# Fitting a helical minibinder to a GatB/YqeY family protein

One arginine stood apart in the binding site on this bacterial GatB/YqeY family protein: it sat in a loop, while the rest of the site lay on helices. From it, the surface ran past acidic side chains and a valine, across a polar middle, to a patch of arginines beside a methionine.

Target sequence: MSLKQQLKDDLKVAMREKNIVKRDSIRAINTMIKQIEVDERKDLNDADVIKLIQKGIKQREESIAQYKEAGRDELVEKEQGQIDVFNEYMPKQLNDEELEAGLKEIIAAVNAQSMKDIGKVMGQASKKFAGVADGKRINEMTKKILG

The starting design was a helical minibinder of 73 residues: DAERRYRRVAERQAAAIERYSPEAAAVFRALAERQRRIAARRGISPRESMRRLGELLLSVLELYPDELSGLFQ

Predicted complex (target, then binder):
């Protein structure tokens, strides 16, 4: 069953159960999907949907930072609630040991020897770890290994 | 002109939605305005733009089925 179909089914369940946070969070995801499908005239696959959910998480994390600075705790809680639902649809995230091992494989494969080579590593790592580790985390670990 | 007609149709649809759900209307307005900007930037024909507006309306009905059930009586 595709992630789009799971989101459609879960929306119906959230509405039936009157789970307002989950309903609103799934609607936000489905709105992002439909916007792209109409704009690009394409049918998004699971990888596409995961990228959109990741983008939604990042945007909400940025909003949380601003709301914390402004002392708007009620908005922080609202945004965090949506992030928690979004995370239910993300694949399992790599832990630090798994990410480090995967990065070392890439570094060996492209024969990277120093920070001069970080661009080659990041190009492959961003593709390989899409959805399972965010780019900032990948960059920081890569610098730790090459540095 | 075609852009003025698009905006007029979109607002009429948004107003109809708003009677049932202000939230759904806000979503529809945002989607319609984004689609309008993309159509202008990419040179999408007026007929295709209006077709896409219709697709956005159907999408909002699917997103808010309980709230908007009365809209298509």
């Amino acid at each position: 069953m595709s992630l789009k179909q799971q989101l459609k089914d879960d929306l119906k369940v959230a509405m039936r159960e009157k789970n307002i946070v989950k309903r609103d969070s799934i609607r936000a995801i489905n709105t992002m999907i439909k916007q792209i499908e109409v704009d690009e005239r394409k049918d998004l696959n699971d990888a596409d949907v995961i990228k959109l959910i990741q983008k939604g998480i990042k945007q909400r994390e940025e909003s949380i930072a601003q709301y914390k600075e402004a002392g708007r705790d009620e908005l922080v809680e609202k945004e965090q609630g949506q992030i928690d639902v979004f995370n239910e649809y993300m694949p399992k995230q790599l832990n630090d040991e798994e990410l480090e091992a995967g990065l070392k494989e890439i570094i060996a494969a492209v024969n990277a020897q120093s920070m001069k080579d970080i661009g080659k590593v990041m190009g492959q790592a961003s593709k390989k770890f899409a959805g399972v580790a965010d780019g900032k985390r990948i960059n920081e670990m890569t610098k730790k290994i090459l540095g | 002109d075609a852009e003025r007609r698009y905006r007029r149709v979109a607002e009429r649809q948004a107003a109809a939605i708003e009677r049932y759900s202000p939230e759904a209307a806000a979503v529809f307005r945002a989607l319609a305005e984004r689609q309008r900007r993309i159509a202008a930037r990419r040179g999408i024909s007026p007929r295709e733009s209006m077709r896409r507006l219709g697709e956005l309306l159907l999408s909002v009905l699917e997103l808010y089925p309980d709230e908007l059930s009365g809209l298509f009586q």

Every structure and binding effect described here came from computation, with nothing measured at the bench. Each trial made one or more swaps in the parent, meaning the best design up to that point.

In the starting model, the binder's second helix lay along target T31, Q35, D39 and E40. Its third helix stretched from the target's loop arginine, R41, past V38 and K34 to R27 and M15.

## The R27 patch and the polar middle

In trial 1, Y64->Q on the binder's third helix was predicted to impair binding severely. The tyrosine had rested against target R27, and with glutamine there the binder could no longer be placed reliably on the target. An aromatic ring offers a broad face to arginine's flat, charged tip, which a flexible amide probably could not replace. The starting design remained the parent.

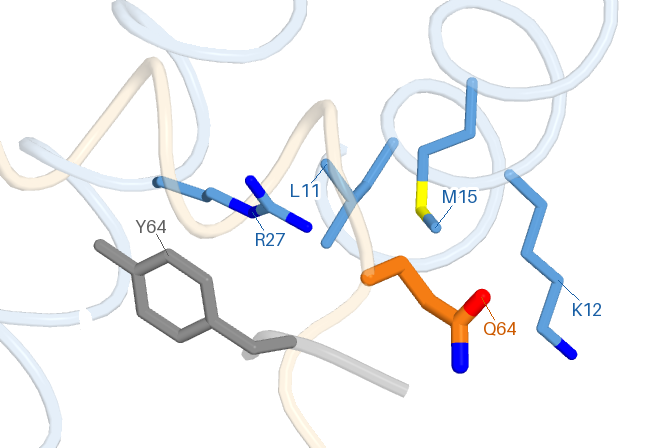
Binder swap Y64->Q is laid onto the earlier design's pose, with the old side chain gray, the new one orange, and target L11, K12, M15 and R27 blue. Dashes in these pictures mark polar contacts in a single prediction; a bond that most other predictions lack is treated as absent in the text.

Trial 2 made the swap L31->Q on the second helix, which was predicted to improve binding. Leucine had pressed against target T31 and Q35, whereas glutamine only grazed them. No new bond appeared to explain the gain, though a polar side chain may have suited these polar neighbours better than a greasy one. Q31 was carried forward.

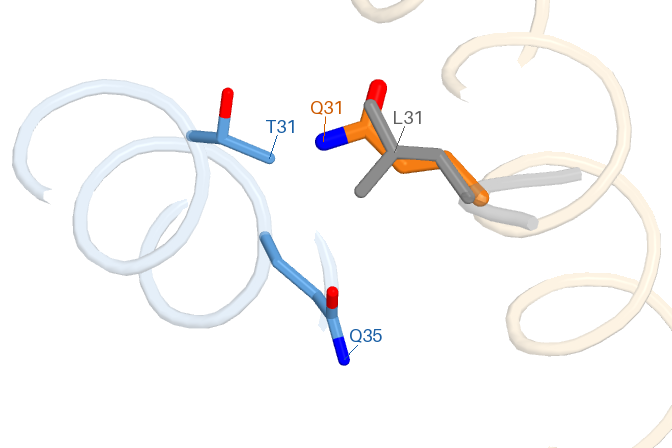
Binder swap L31->Q is shown beside target T31 and Q35.

## Both ends of the third helix

R52->K, in trial 3, was predicted to diminish binding sharply. The binder's arginine had lain against target V38 and R41, despite sharing a positive charge with the latter. Lysine stayed on V38, left R41 and formed a hydrogen bond to the backbone of target D39. Meanwhile binder R42 lost its own bond to that backbone, along with its salt bridge to target E40. Keeping the charge was not enough, perhaps because lysine disturbed the neighbouring network, and R52 stayed.

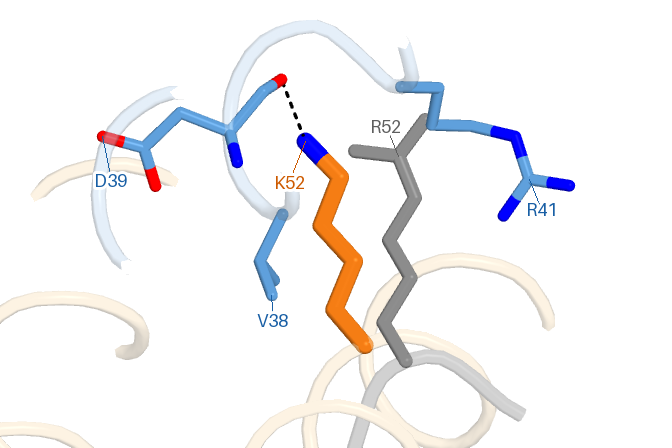
Binder swap R52->K is shown with target V38, D39 and R41.

Trial 4 repeated Y64->Q, now in the parent carrying Q31, and the swap was again predicted to impair binding greatly. Without the ring against target R27, the model once more found no dependable arrangement for the complex. The gain at position 31 had not made the tyrosine dispensable, and the swap was dropped.

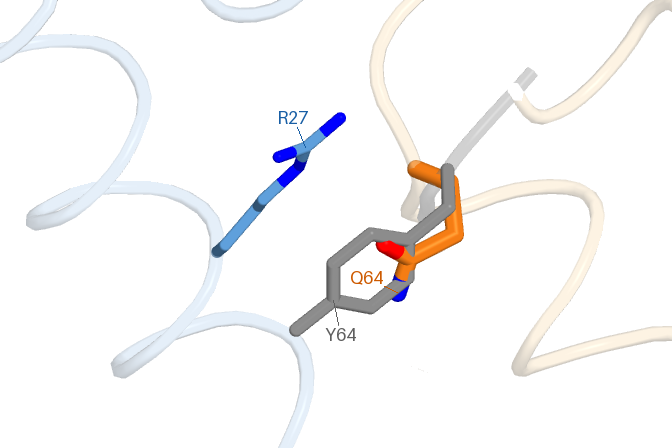
Binder swap Y64->Q is laid onto the earlier design's pose next to target R27.

Trial 5 combined E48->D + E55->Y, a pair predicted to diminish binding by a wide margin. Both binder glutamates had formed salt bridges with target R41, and the variant had no trustworthy placement on the target. Aspartate keeps the charge but has a shorter reach, while tyrosine trades charge for bulk, so the acidic cradle around R41 plausibly came apart. Neither swap could be blamed alone, and both glutamates were retained.

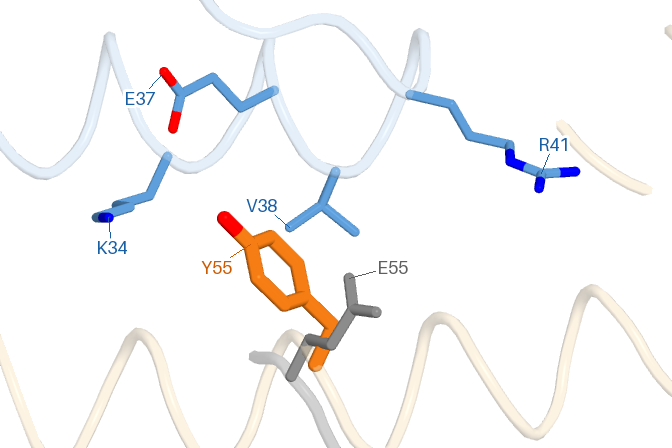
Binder swap E55->Y is shown among target K34, E37, V38 and R41.

## Along the target helix from R27 to D39

In trial 6, L63->N was predicted to boost binding. The leucine, on the binder's third helix, had leaned on target N30 and T31 while its backbone hydrogen-bonded to target R27. Asparagine preserved that bond, settled against R27, and added hydrogen bonds to N30, T31 and the R27 backbone. Farther along, binder R52 gained a bond to the backbone of target V38. A compact amide can both donate and accept hydrogen bonds, which suits this polar stretch, although the closer fit against R27 may have been what counted. N63 joined the parent.

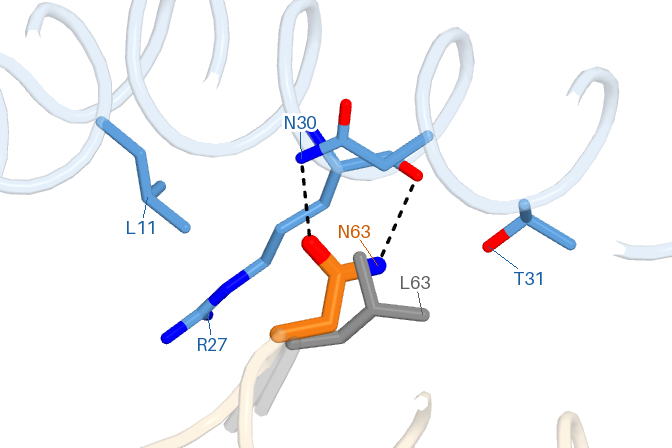
Binder swap L63->N is shown with target L11, R27, N30 and T31.

V27->A + L56->Y, in trial 7, was predicted to leave binding about the same. Binder V27, on the second helix, had only brushed target T31, and alanine made no lasting contact. On the third helix, tyrosine kept leucine's contact with target V38 and added a hydrogen bond to target D39.

Other contacts shifted too. Binder E23 gained a salt bridge to target R23, and binder R51 met target R41 and bonded to the V38 backbone. In exchange, binder I38 came off target D39, while binder R42 and R52 lost their bonds to the target backbone. The gains and losses apparently cancelled, and the parent stood.

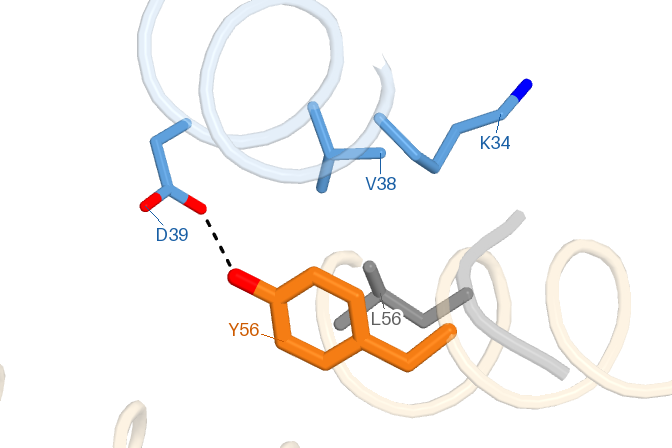
Binder swap L56->Y is shown near target K34, V38 and D39.

## Behind the interface and beside the loop

Trial 8 paired A15->S + L61->I, with no appreciable change in predicted binding. Neither position, on the binder's first and third helices respectively, held a persistent contact with the target before or after. Binder R34 stopped resting on target Q35, seemingly at little cost. Neither swap was kept.

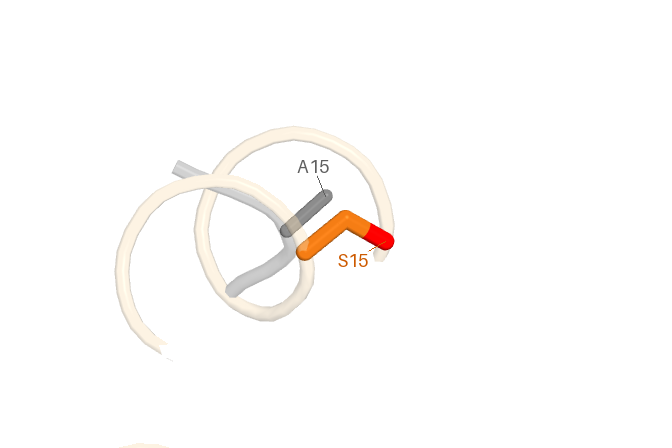
Binder swap A15->S is shown with no target residue near enough to draw.

Trial 9 introduced R52->W, which was predicted to impair binding. Tryptophan lay against target R41 but gave up arginine's packing on target V38 and its bond to that residue's backbone. Binder E48 also lost its salt bridge to R41, and binder L56 moved from V38 to target K34. New contacts from binder Q35 to target V38 and from binder E62 to target K8 did not make up the difference.

Both replacements at position 52 had thus relieved a close pairing of positive charges and still fared worse. Arginine, which stayed, was the only side chain tried there that spanned V38 and R41, and that reach may have outweighed the repulsion.

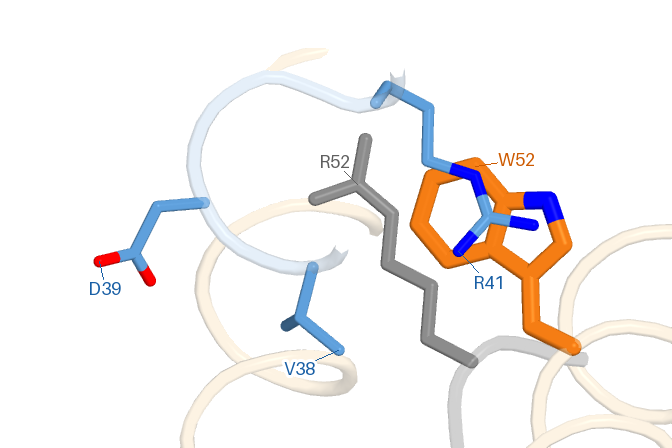
Binder swap R52->W is shown beside target V38, D39 and R41.

## Around M15 and back to the middle

In trial 10, Q35->S + P65->A was predicted to improve binding. Binder Q35, on the second helix, had just skimmed target V38, and serine had no regular partner. Binder P65 had sat against target M15, which alanine scarcely reached.

The new contacts arose next door to position 65. Binder D66 formed salt bridges with target R23 and R27, and binder E67 added a bridge to R23, although at the far end binder R52 lost its bond to the V38 backbone. Removing a rigid proline may have let the acidic residues turn toward the arginines, but neither swap was tested alone. Both were carried forward.

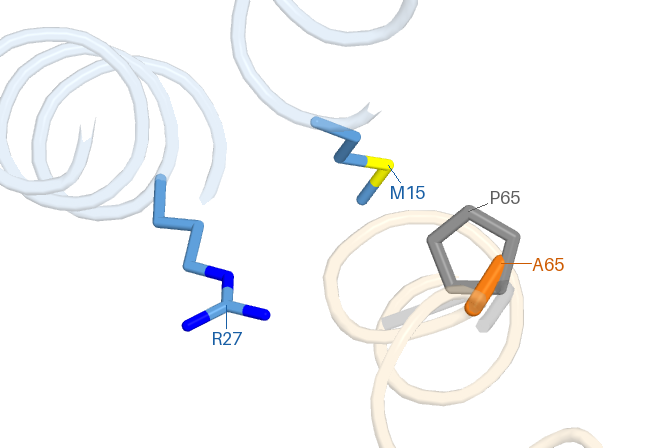
Binder swap P65->A is shown with target M15 and R27.

Predicted binding held roughly steady with N63->I in trial 11. Isoleucine kept the hydrogen bond from its backbone to target R27 and nestled against R27 and N30, but lost asparagine's other hydrogen bonds. Those bonds therefore seemed replaceable by a good nonpolar fit. Asparagine and isoleucine both lay against R27, as the original leucine had not, which suggested that shape mattered more than polarity here. The parent kept N63.

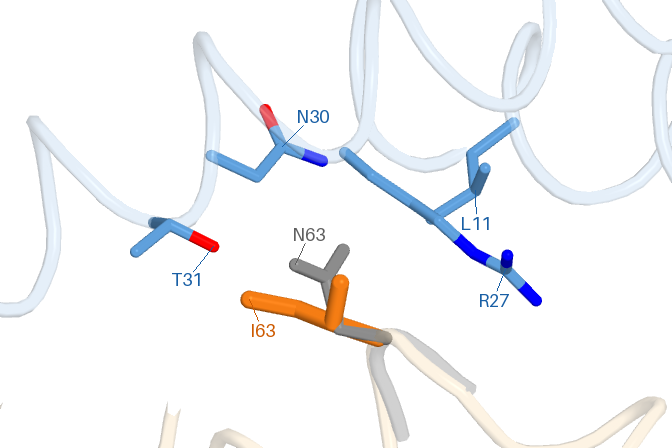
Binder swap N63->I is shown among target L11, R27, N30 and T31.

Trial 12, R34->V on the second helix, was predicted to make little difference to binding. Valine still touched target Q35 but could not reproduce arginine's salt bridge with target D39. Binder S35 formed a hydrogen bond to D39 instead, while binder Q31 settled onto target T31 and bonded through its backbone to target Q35. These neighbours probably compensated for the lost bridge. The swap was not adopted.

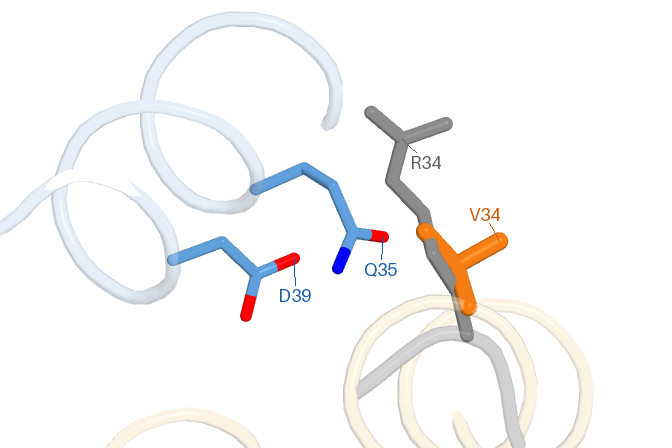
Binder swap R34->V is shown beside target Q35 and D39.

## Charged residues around the site

With R51->V + E67->D in trial 13, binding was predicted to stay much as it was. Binder R51 had stood close to the like charge of target R41, and valine removed that charge while making only glancing contact. At the other end of the third helix, aspartate preserved glutamate's salt bridges to target R23 and R27. The shorter acid appeared adequate, at least in this pairing, and the parent was unchanged.

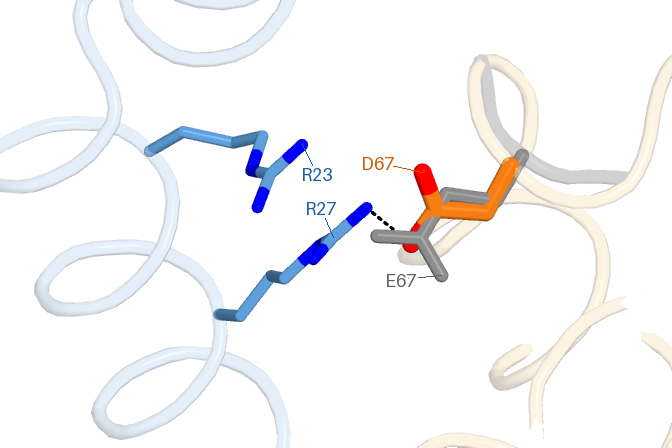
Binder swap E67->D is shown with target R23 and R27.

In trial 14, E67->H was predicted to diminish binding. Histidine made a hydrogen bond to target R27, but the salt bridges to R23 and R27 disappeared. Histidine is mostly uncharged at neutral pH, so this result and the previous one suggested that negative charge mattered more at position 67 than exact length. E67 stayed.

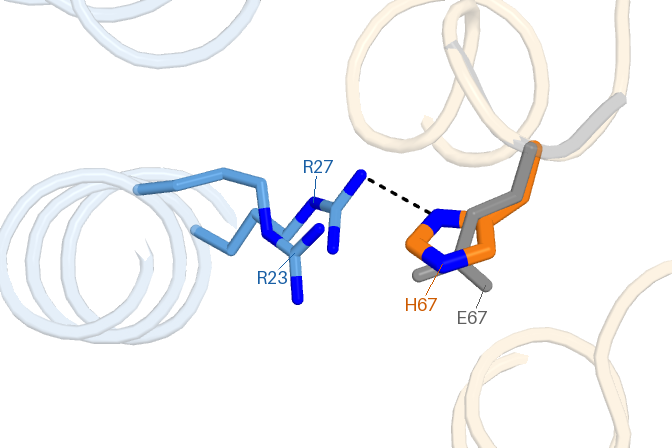
Binder swap E67->H is shown next to target R23 and R27.

E62->Q, in trial 15, left predicted binding essentially level. The glutamate, on the third helix, had made only faint contact with target K8, L11 and M15, and glutamine still brushed L11 and M15. Unlike E67, this acid had no salt bridge in the parent, which probably made its charge easy to spare. The parent retained E62.

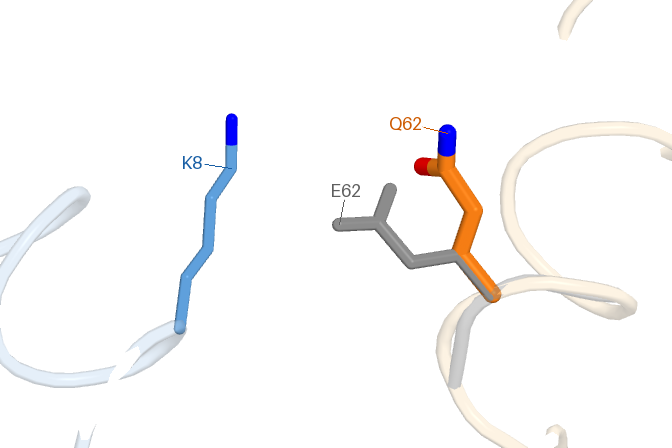
Binder swap E62->Q is shown near target K8.

Trial 16 made the swap R34->K, predicted neither to boost nor to diminish binding noticeably. Lysine remained against target Q35 but, despite its charge, lost the salt bridge to target D39. As with valine, binder S35 bonded to D39 and binder Q31 engaged target T31 and Q35. The same rearrangement with such different side chains suggested an adaptable part of the interface. R34 was left in place.

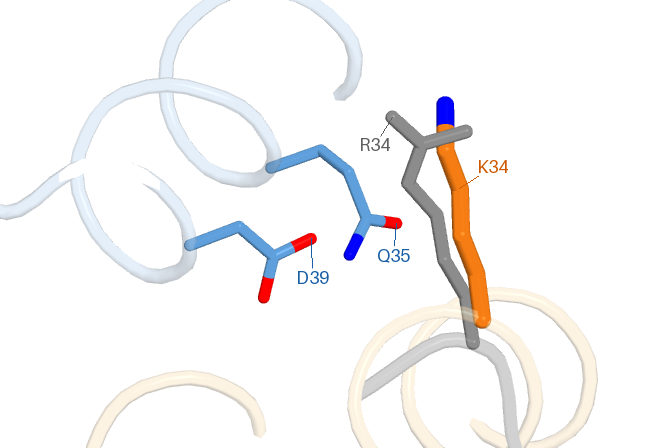
Binder swap R34->K is shown with target Q35 and D39.

## The whole interface

The best design was the one from trial 10, carrying L31->Q + Q35->S + L63->N + P65->A. Together these swaps were predicted to improve binding greatly over the start, and the interface was modelled with confidence.

Final sequence: DAERRYRRVAERQAAAIERYSPEAAAVFRAQAERSRRIAARRGISPRESMRRLGELLLSVLENYADELSGLFQ

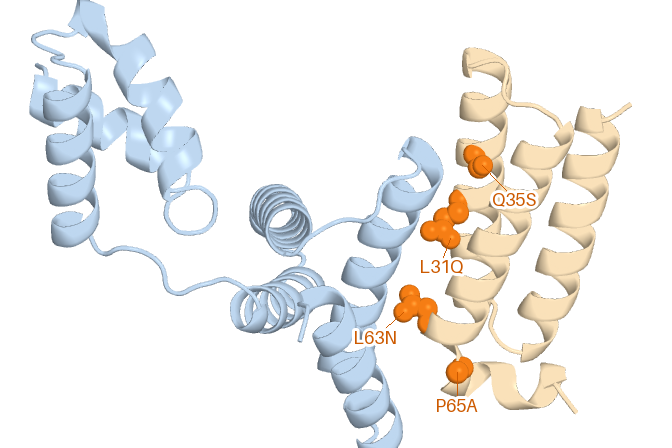
The whole final complex is shown with the target pale blue, the binder pale orange, and side chains that differ from the start as orange spheres.

The predictions favored a binder that met the target's arginines at both ends of the site. At the loop end, that meant binder glutamates at 48 and 55 around target R41, an arginine at 52 spanning V38 and R41, and a side chain such as leucine at 56 covering V38. Binder R42 added links to target D39 and E40, though it was never swapped. At the other end, the models favored an aromatic ring at binder position 64 against target R27, with acids at 66 and 67 facing R23 and R27.

Elsewhere on the binder, they preferred glutamine to leucine at 31, asparagine or isoleucine fitted against target R27 at 63, and serine at 35 together with alanine at 65. Positions 34 and 62 tolerated the swaps tried. The changes to avoid, by these predictions, were trading the ring at 64 for glutamine, altering the glutamates at 48 and 55 together, removing the negative charge at 67, and replacing R52, even with a residue as similar as lysine.